Substitutions at the interface of a minibinder designed against ribosomal protein uL11

The starting design was an 86-residue minibinder directed at large ribosomal subunit protein uL11 from Pseudomonadota.

Target sequence: MAKKIAGYVKLQVPAGDAKPAPPIGPALGQRGLNIMEFCKAFNAKTAQMEKGTPIPVVITAYADRSFTFEMKLPPVSYFLKKASGIQSGAKTTGRGFIGKVTKAQVREIAEKKLPDLNCQSVDAAATMIEGSARSMGLQVVE

Starting binder sequence: ERRPLFRFRIEKGERTYTGYAYFERFDDGLGIIEVRIVSPDGREKPIFAVFMYDPEEVRTDEDLRRFARRDVFDRIEEHVRRILDR

Here is the predicted structure of the unmutated complex.
Amino acid sequence: MAKKIAGYVKLQVPAGDAKPAPPIGPALGQRGLNIMEFCKAFNAKTAQMEKGTPIPVVITAYADRSFTFEMKLPPVSYFLKKASGIQSGAKTTGRGFIGKVTKAQVREIAEKKLPDLNCQSVDAAATMIEGSARSMGLQVVE
Amino acid sequence: ERRPLFRFRIEKGERTYTGYAYFERFDDGLGIIEVRIVSPDGREKPIFAVFMYDPEEVRTDEDLRRFARRDVFDRIEEHVRRILDR
């Protein structure tokens, strides 16, 4: 009795603050999914998170217009921005850095994000995350 | 400590996964079934099925188990099997 999958909807939704406005409303509406059911369920399940935390969501739409969803961990950029904010004594130089993160912070993020990454080890994940930090304009320091 | 509504097992290749389904209901008849899969390597993969139910039809835990198995579980099982293929 497995139901046929009609498609997937991938969204980034702020924790505790899903609303039927764009992009959620049009994305679900195009597939005939109940927008308010999703928003209420998502908000209920993210009520204890920091409001506004960006949550990647994959919604599976079925042929009968029912759906399931899964939530992924926040993006690496979110964790890097928070880590650099903890280092708020660091200056952005006129040389293009907007902040800094330590290698210890990078490793901590790598451990948290590993389940969502296609990496075999924390060390590999940390290398990827250092690259992301540099791309965002963050200096990676000891 | 939450108690699952029911447990289930899925065998995929050489691996056996245990799933736990938790139910949360709201005043307006909205229901959420949260499914957590425990793989042999200990990773959890929460999946959420959202539905409307009739509070007059679904009053007891046994009613809820019957409803979930009849109307919701096929979505959960299909989604779980697809995730386990990744």

All structures and effects on binding described here were predicted computationally, and none represents an experimental result.

The binder laid its sheet against the target helix bearing Glu37, Lys40, Ala41 and Lys45, and its fourth strand paired with the target backbone at Phe69. Its own helix ran across the target strands around Tyr62 and Thr68 and reached the target's N-terminus. Every substitution was made in the binder, and each mutant was compared with the parent, meaning the best design up to that point.

1. E24D+F48D altered two strand residues. Glu24 had formed a salt bridge with target Lys45, while Phe48 had packed against target Lys45, Phe69 and Met71 and shared a backbone hydrogen bond with Phe69. The mutant scored far below the parent and could not be placed reliably. A charge on this largely nonpolar patch was probably costly, although shortening the acid at position 24 may have contributed.

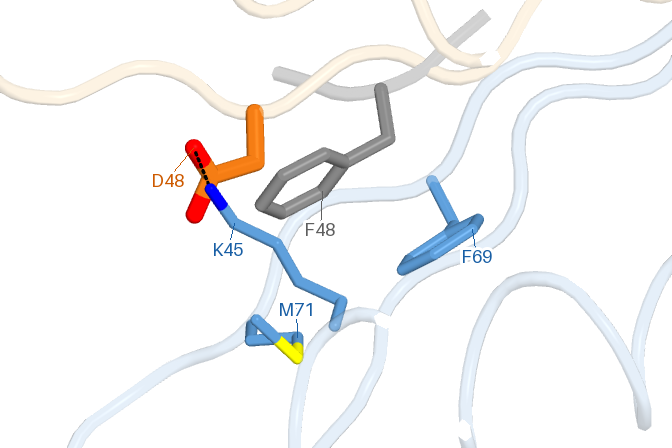
F48D beside target Lys45, Phe69 and Met71, with the old side chain in gray, the new one in orange and target residues in blue. Each close-up shows one of several predicted models, with close polar atoms joined by dashes; the text follows the consensus of the predictions, so the two can differ.

2. In D28T+I32F, the loop residue Asp28 had been paired with target Lys40, and the strand residue Ile32 had rested on target Ala41 and Lys45. The modelled interface deteriorated sharply, leaving no dependable binding mode. Threonine could not replace the lost charge, and a phenyl ring may have been too bulky to lie against the target helix.

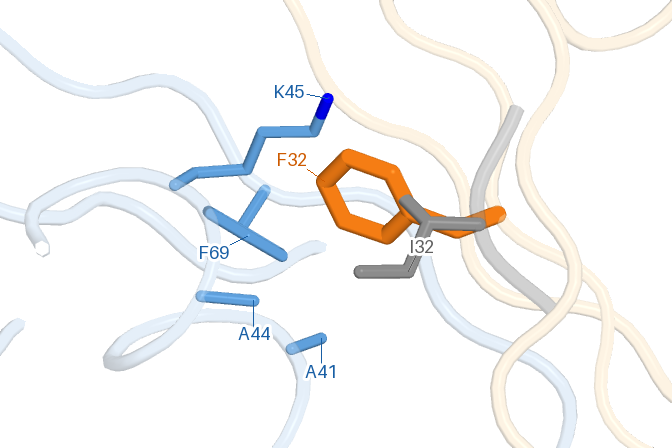
I32F with target Ala41, Ala44, Lys45 and Phe69.

3. E24W+E34D+V50E changed both acids that bridged to target Lys45, along with Val50, which had packed on target Glu37, Ala41, Phe67 and Phe69. This mutant scored far below the parent, and its position was uncertain. Glu50 would have brought a charge into a mostly hydrophobic site beside target Glu37, a plausible penalty that could not be separated from the changes to the salt bridges.

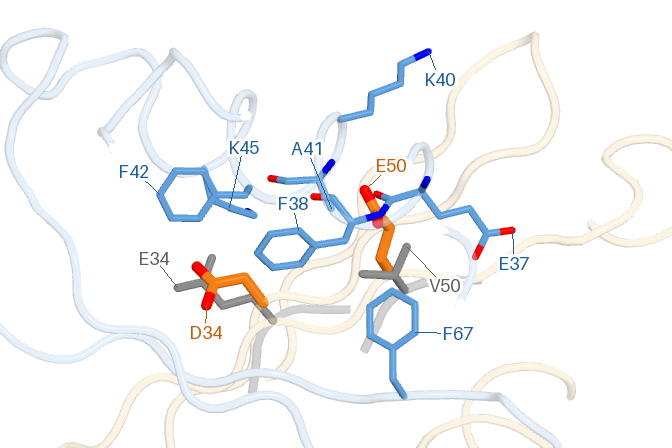
V50E and E34D, with the mutant superimposed on the earlier pose, near target Glu37, Ala41, Lys45 and Phe67.

4. F48G+E78I removed the ring lying on target Lys45, Phe69 and Met71 and replaced a helix glutamate that had touched target Ala2. The modelled interface deteriorated severely, and no credible complex emerged. Glycine offers no side chain for packing and tends to destabilize strands, making it the likelier cause, though it was not tested alone.

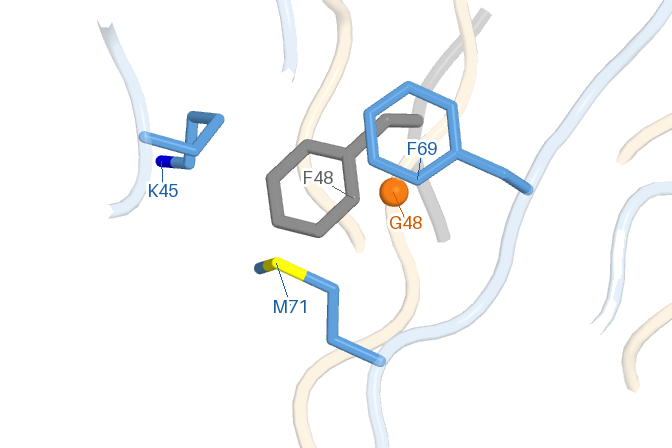
F48G with target Lys45, Phe69 and Met71.

5. F26M+V50Y replaced Phe26, a strand residue on target Lys40 and Ala44, and Val50, which sat among target Glu37, Ala41, Phe67 and Phe69. The mutant scored below the parent. Met26 retained only Ala44, while Tyr50 took up the role of Phe48, packing on target Lys45, Phe69 and Met71 and making the backbone bond to Phe69. The strand had apparently slipped by two residues, perhaps because tyrosine did not fit the valine's site.

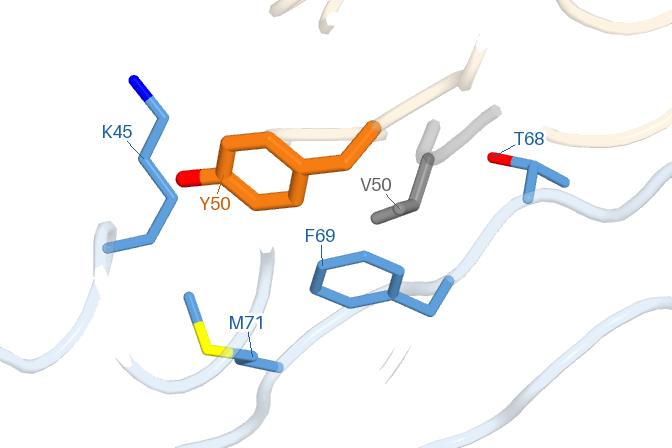
V50Y, with the old binder superimposed on the new pose, beside target Lys45, Thr68, Phe69 and Met71.

6. E24R+L30A reversed the charge of a partner of target Lys45 and truncated Leu30, which had packed from the third strand onto target Glu37 and Lys40. The result scored far below the parent, with no trustworthy placement. Repulsion from the lysine, lost cover over the target helix, or both could have been responsible.

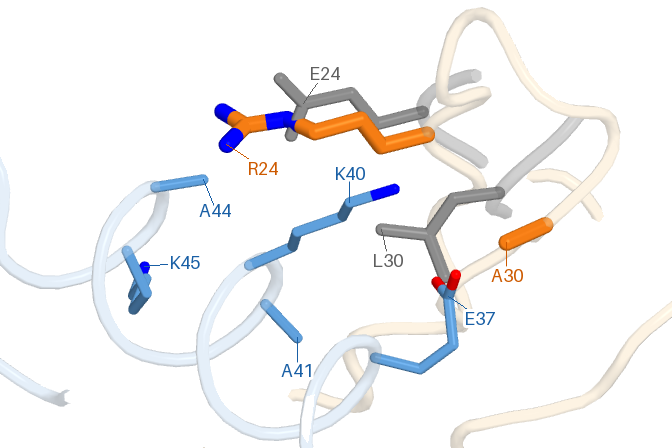
L30A and E24R with target Glu37, Lys40, Ala41, Ala44 and Lys45.

7. R82Q+I83G lay at the end of the binder helix, where Arg82 had hydrogen-bonded to target Tyr8 and Thr60, and Ile83 had packed on target Glu70. The mutant scored about level with the parent and was not retained. Gln82 only grazed target Ile5, and Gly83 made no persistent contact, suggesting that the original contacts had contributed little in this parent.

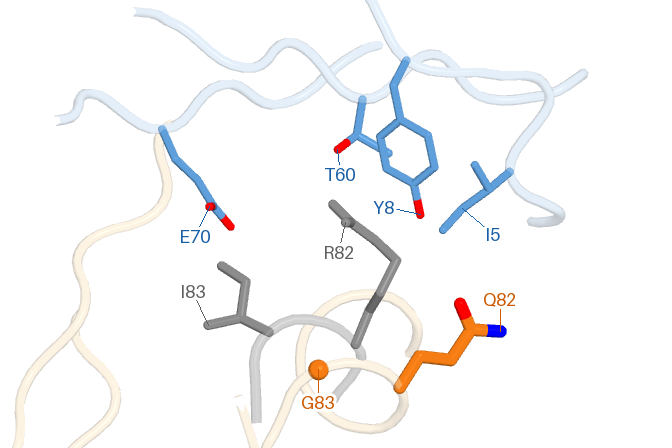
R82Q and I83G with target Ile5, Tyr8, Thr60 and Glu70.

8. L30Q+R75Q introduced two amides. Leu30 had covered target Glu37 and Lys40. Arg75, in the helix, had packed on target Lys3, Tyr62 and Ser66, bonding through its own backbone to Tyr62 and through its side chain to the Phe67 backbone. The modelled interface deteriorated greatly and the pose became unreliable. Glutamine is more polar than leucine and shorter than arginine, so it may have served poorly at either site.

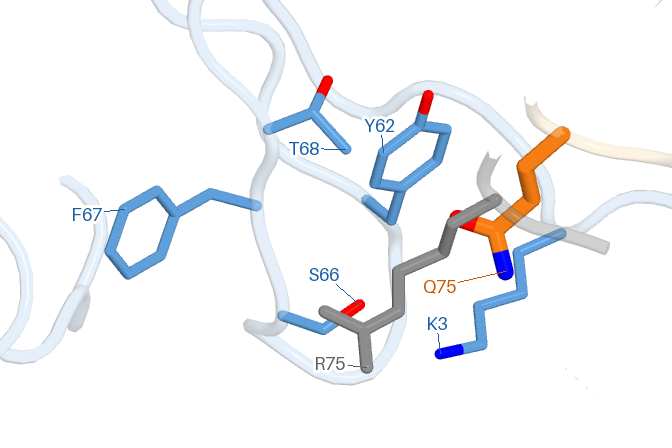
R75Q with target Lys3, Tyr62, Ser66, Phe67 and Thr68.

9. V50P+M52Q changed the fourth strand, where Val50 had contacted target Glu37, Ala41, Phe67 and Phe69, and Met52 had lain on Glu37. The modelled interface improved, and this mutant became the parent. Pro50 kept all of the valine's partners, whereas Gln52 merely brushed target Asn34 and Glu37. Binder Asp74 gained a backbone hydrogen bond with target Lys3, and binder His79 left target Thr68. Proline may have stiffened the strand while remaining compact, and glutamine may have suited the polar rim, but neither was tested separately.

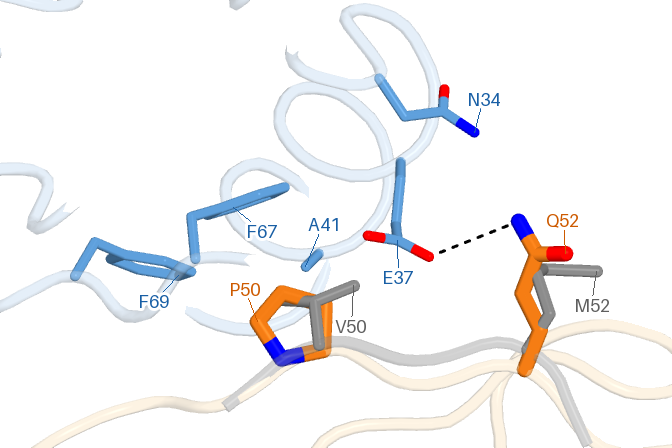
V50P and M52Q with target Asn34, Glu37, Ala41, Phe67 and Phe69.

10. F48V+R75D+R82I replaced the ring on target Lys45, Phe69 and Met71, the arginine bonded to target Tyr62 and Phe67, and the arginine bonded to target Tyr8. The mutant scored far below the parent and lacked a convincing pose. Since Arg82 had earlier been replaced without evident cost, the smaller side chains at positions 48 and 75 were the more probable causes.

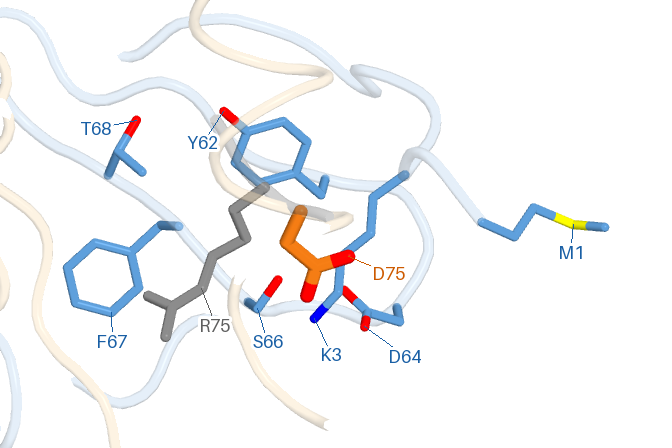
R75D, with the mutant superimposed on the earlier pose, near target Lys3, Tyr62, Asp64 and Phe67.

11. In F26R+R82K, Phe26 had spanned target Lys40, Ala41 and Ala44, and Arg82 had hydrogen-bonded to target Tyr8. The modelled interface deteriorated. Arg26 touched only Ala44, as methionine had, and Lys82 packed on target Ile5. A flat ring probably covered this stretch of helix better than either flexible chain, although each was accompanied by another substitution.

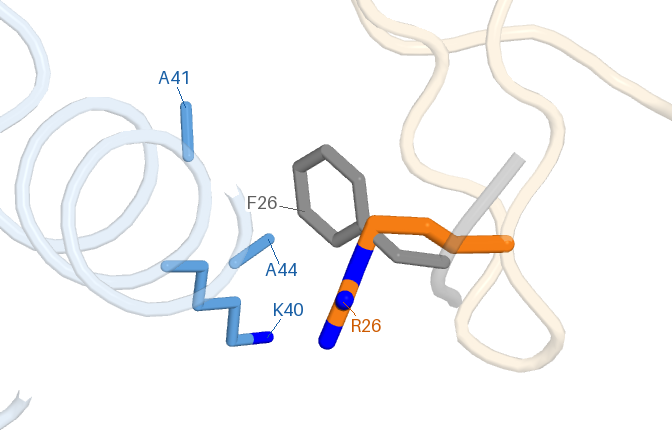
F26R with target Lys40, Ala41 and Ala44.

12. P50V+H79A restored valine where proline had packed on target Glu37, Ala41, Phe67 and Phe69, and removed a helix histidine then bonded to target Glu70. The mutant scored below the parent. Val50 missed Glu37, Ala79 made only glancing contact with target Tyr62 and Thr68, and binder Asp74 and Arg75 lost hydrogen bonds to the target backbone. This was consistent with a benefit from proline, but the smaller residue at position 79 could equally have loosened the helix.

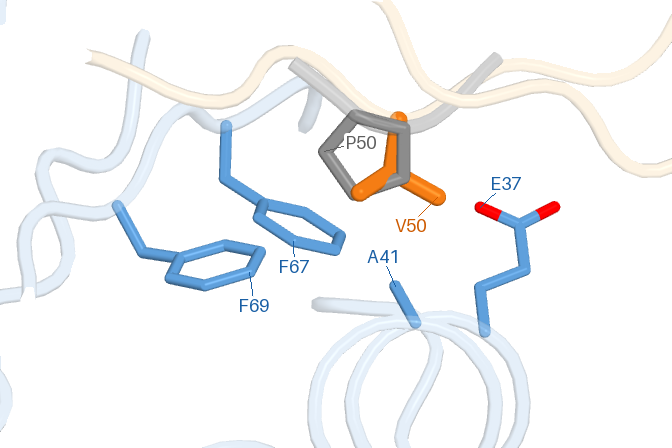
P50V with target Glu37, Ala41, Phe67 and Phe69.

13. I32V+K45R shortened Ile32, then touching target Ala41, Lys45 and Phe69, and replaced the binder's own Lys45, a fourth-strand residue paired with target Asp116. This mutant scored above the parent and succeeded it. Val32 touched only Ala41, and binder Arg45 formed its salt bridge with target Glu70 instead. The new pairing may have secured the strand edge, or valine may have eased crowding, but the contacts alone did not explain the gain.

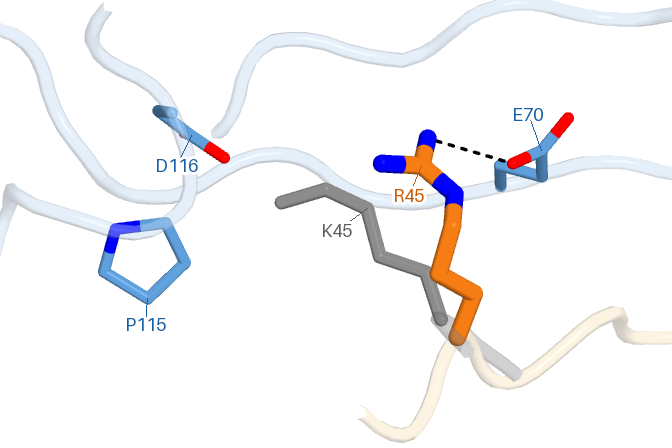
Binder K45R with target Glu70, Pro115 and Asp116.

14. V32T+P46I+Q52D altered Val32 on target Ala41, Pro46 at the fringe of target Phe69 and Glu70, and Gln52, now hydrogen-bonded to target Glu37. The modelled interface deteriorated. Thr32 still met Ala41 and Ile46 remained marginal, while Asp52 made a backbone hydrogen bond to Glu37 but brought its negative charge close to that acid. Repulsion was a likely cost, possibly compounded by a polar hydroxyl against the alanine.

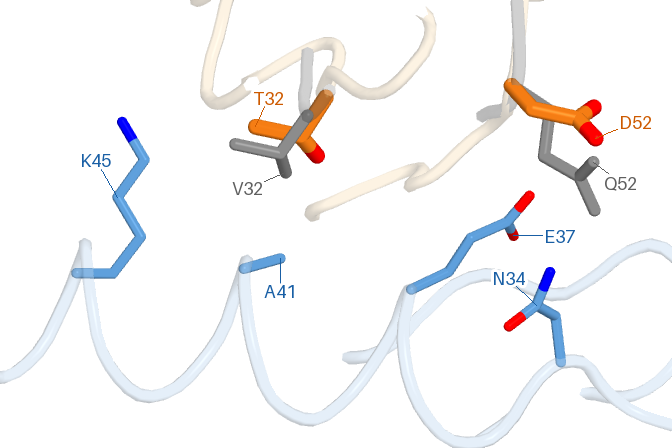
Q52D and V32T with target Asn34, Glu37, Ala41 and Lys45.

15. E1S+F48Y+H79F added a hydroxyl to the ring on target Lys45, Phe69 and Met71, and replaced Glu1 and His79, neither of which held a lasting target contact in this parent. The modelled interface improved, and all three substitutions were carried forward. Tyr48 preserved the phenylalanine's packing and backbone bond, Ser1 stayed clear of the target, and Phe79 packed on target Glu70. Binder Ile47 also gained contact with Glu70, and binder Glu78 with target Ile5. Fuller packing over the target strand may have accounted for the gain, though no substitution was isolated.

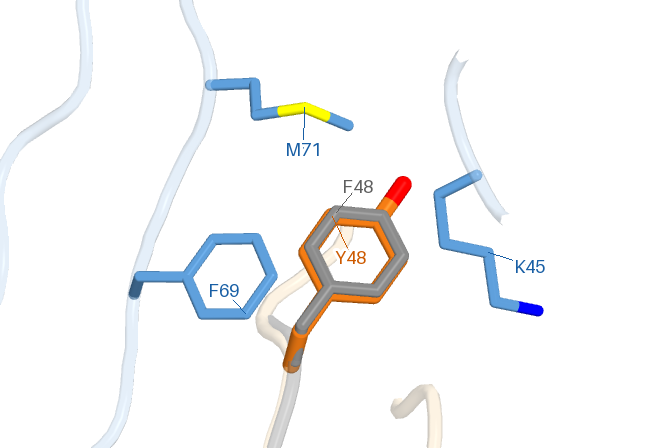
F48Y with target Lys45, Phe69 and Met71.

16. D28S+R75E+E77I replaced Asp28, the partner of target Lys40, and Glu77, which had touched target Ala2. It also reversed the charge of Arg75, which had lain near positively charged target Lys3 while engaging target Tyr62, Phe67 and Thr68. The mutant scored far below the parent. Ser28 and Ile77 had no stable contacts, and Glu75 kept only a salt bridge to Lys3, which binder Asp71 lost. The arginine's packing and hydrogen bonds were probably worth more than the new charge pair, although the other losses may also have mattered.

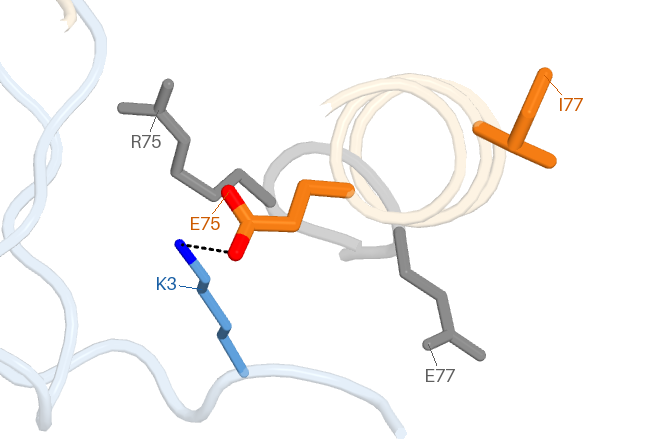
R75E and E77I, with the old binder superimposed on the new pose, near target Lys3.

The best design overall was mutant 15, which carried E1S+I32V+K45R+F48Y+V50P+M52Q+H79F. It scored far above the starting design, and its interface was predicted with confidence.

Final binder sequence: SRRPLFRFRIEKGERTYTGYAYFERFDDGLGVIEVRIVSPDGRERPIYAPFQYDPEEVRTDEDLRRFARRDVFDRIEEFVRRILDR

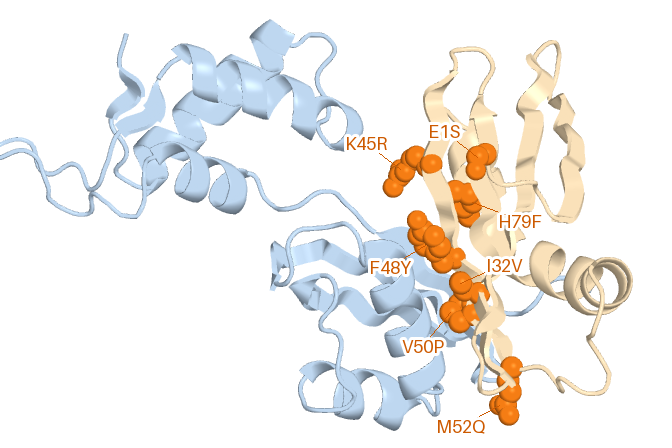
The final complex, with the target in pale blue, the binder in pale orange and side chains that differ from the start as orange spheres.

Taken together, the predictions favored a binder strand paired with target Phe69, carrying an aromatic ring at position 48 over target Lys45, Phe69 and Met71, and a compact nonpolar residue at position 50 against target Ala41 and Phe67. Along the target helix they favored binder Phe26, Leu30 and a modest aliphatic residue at position 32, flanked by acids at positions 24 and 34 for target Lys45 and at 28 for target Lys40. The binder helix was best served by Arg75 reaching target Tyr62 and Phe67, with Asp71 and Asp74 engaging the target's N-terminus. Neutral Gln52, Arg45 and Phe79 in the binder accompanied improvements, while positions 82 and 83 appeared tolerant.

The predictions argued against small or charged residues at position 48, bulky rings at 32 or 50, acids facing target Glu37, and the loss of Arg75 or of the acids paired with the target's lysines. Because every mutant combined substitutions, each of these preferences remained an inference from the pattern of results.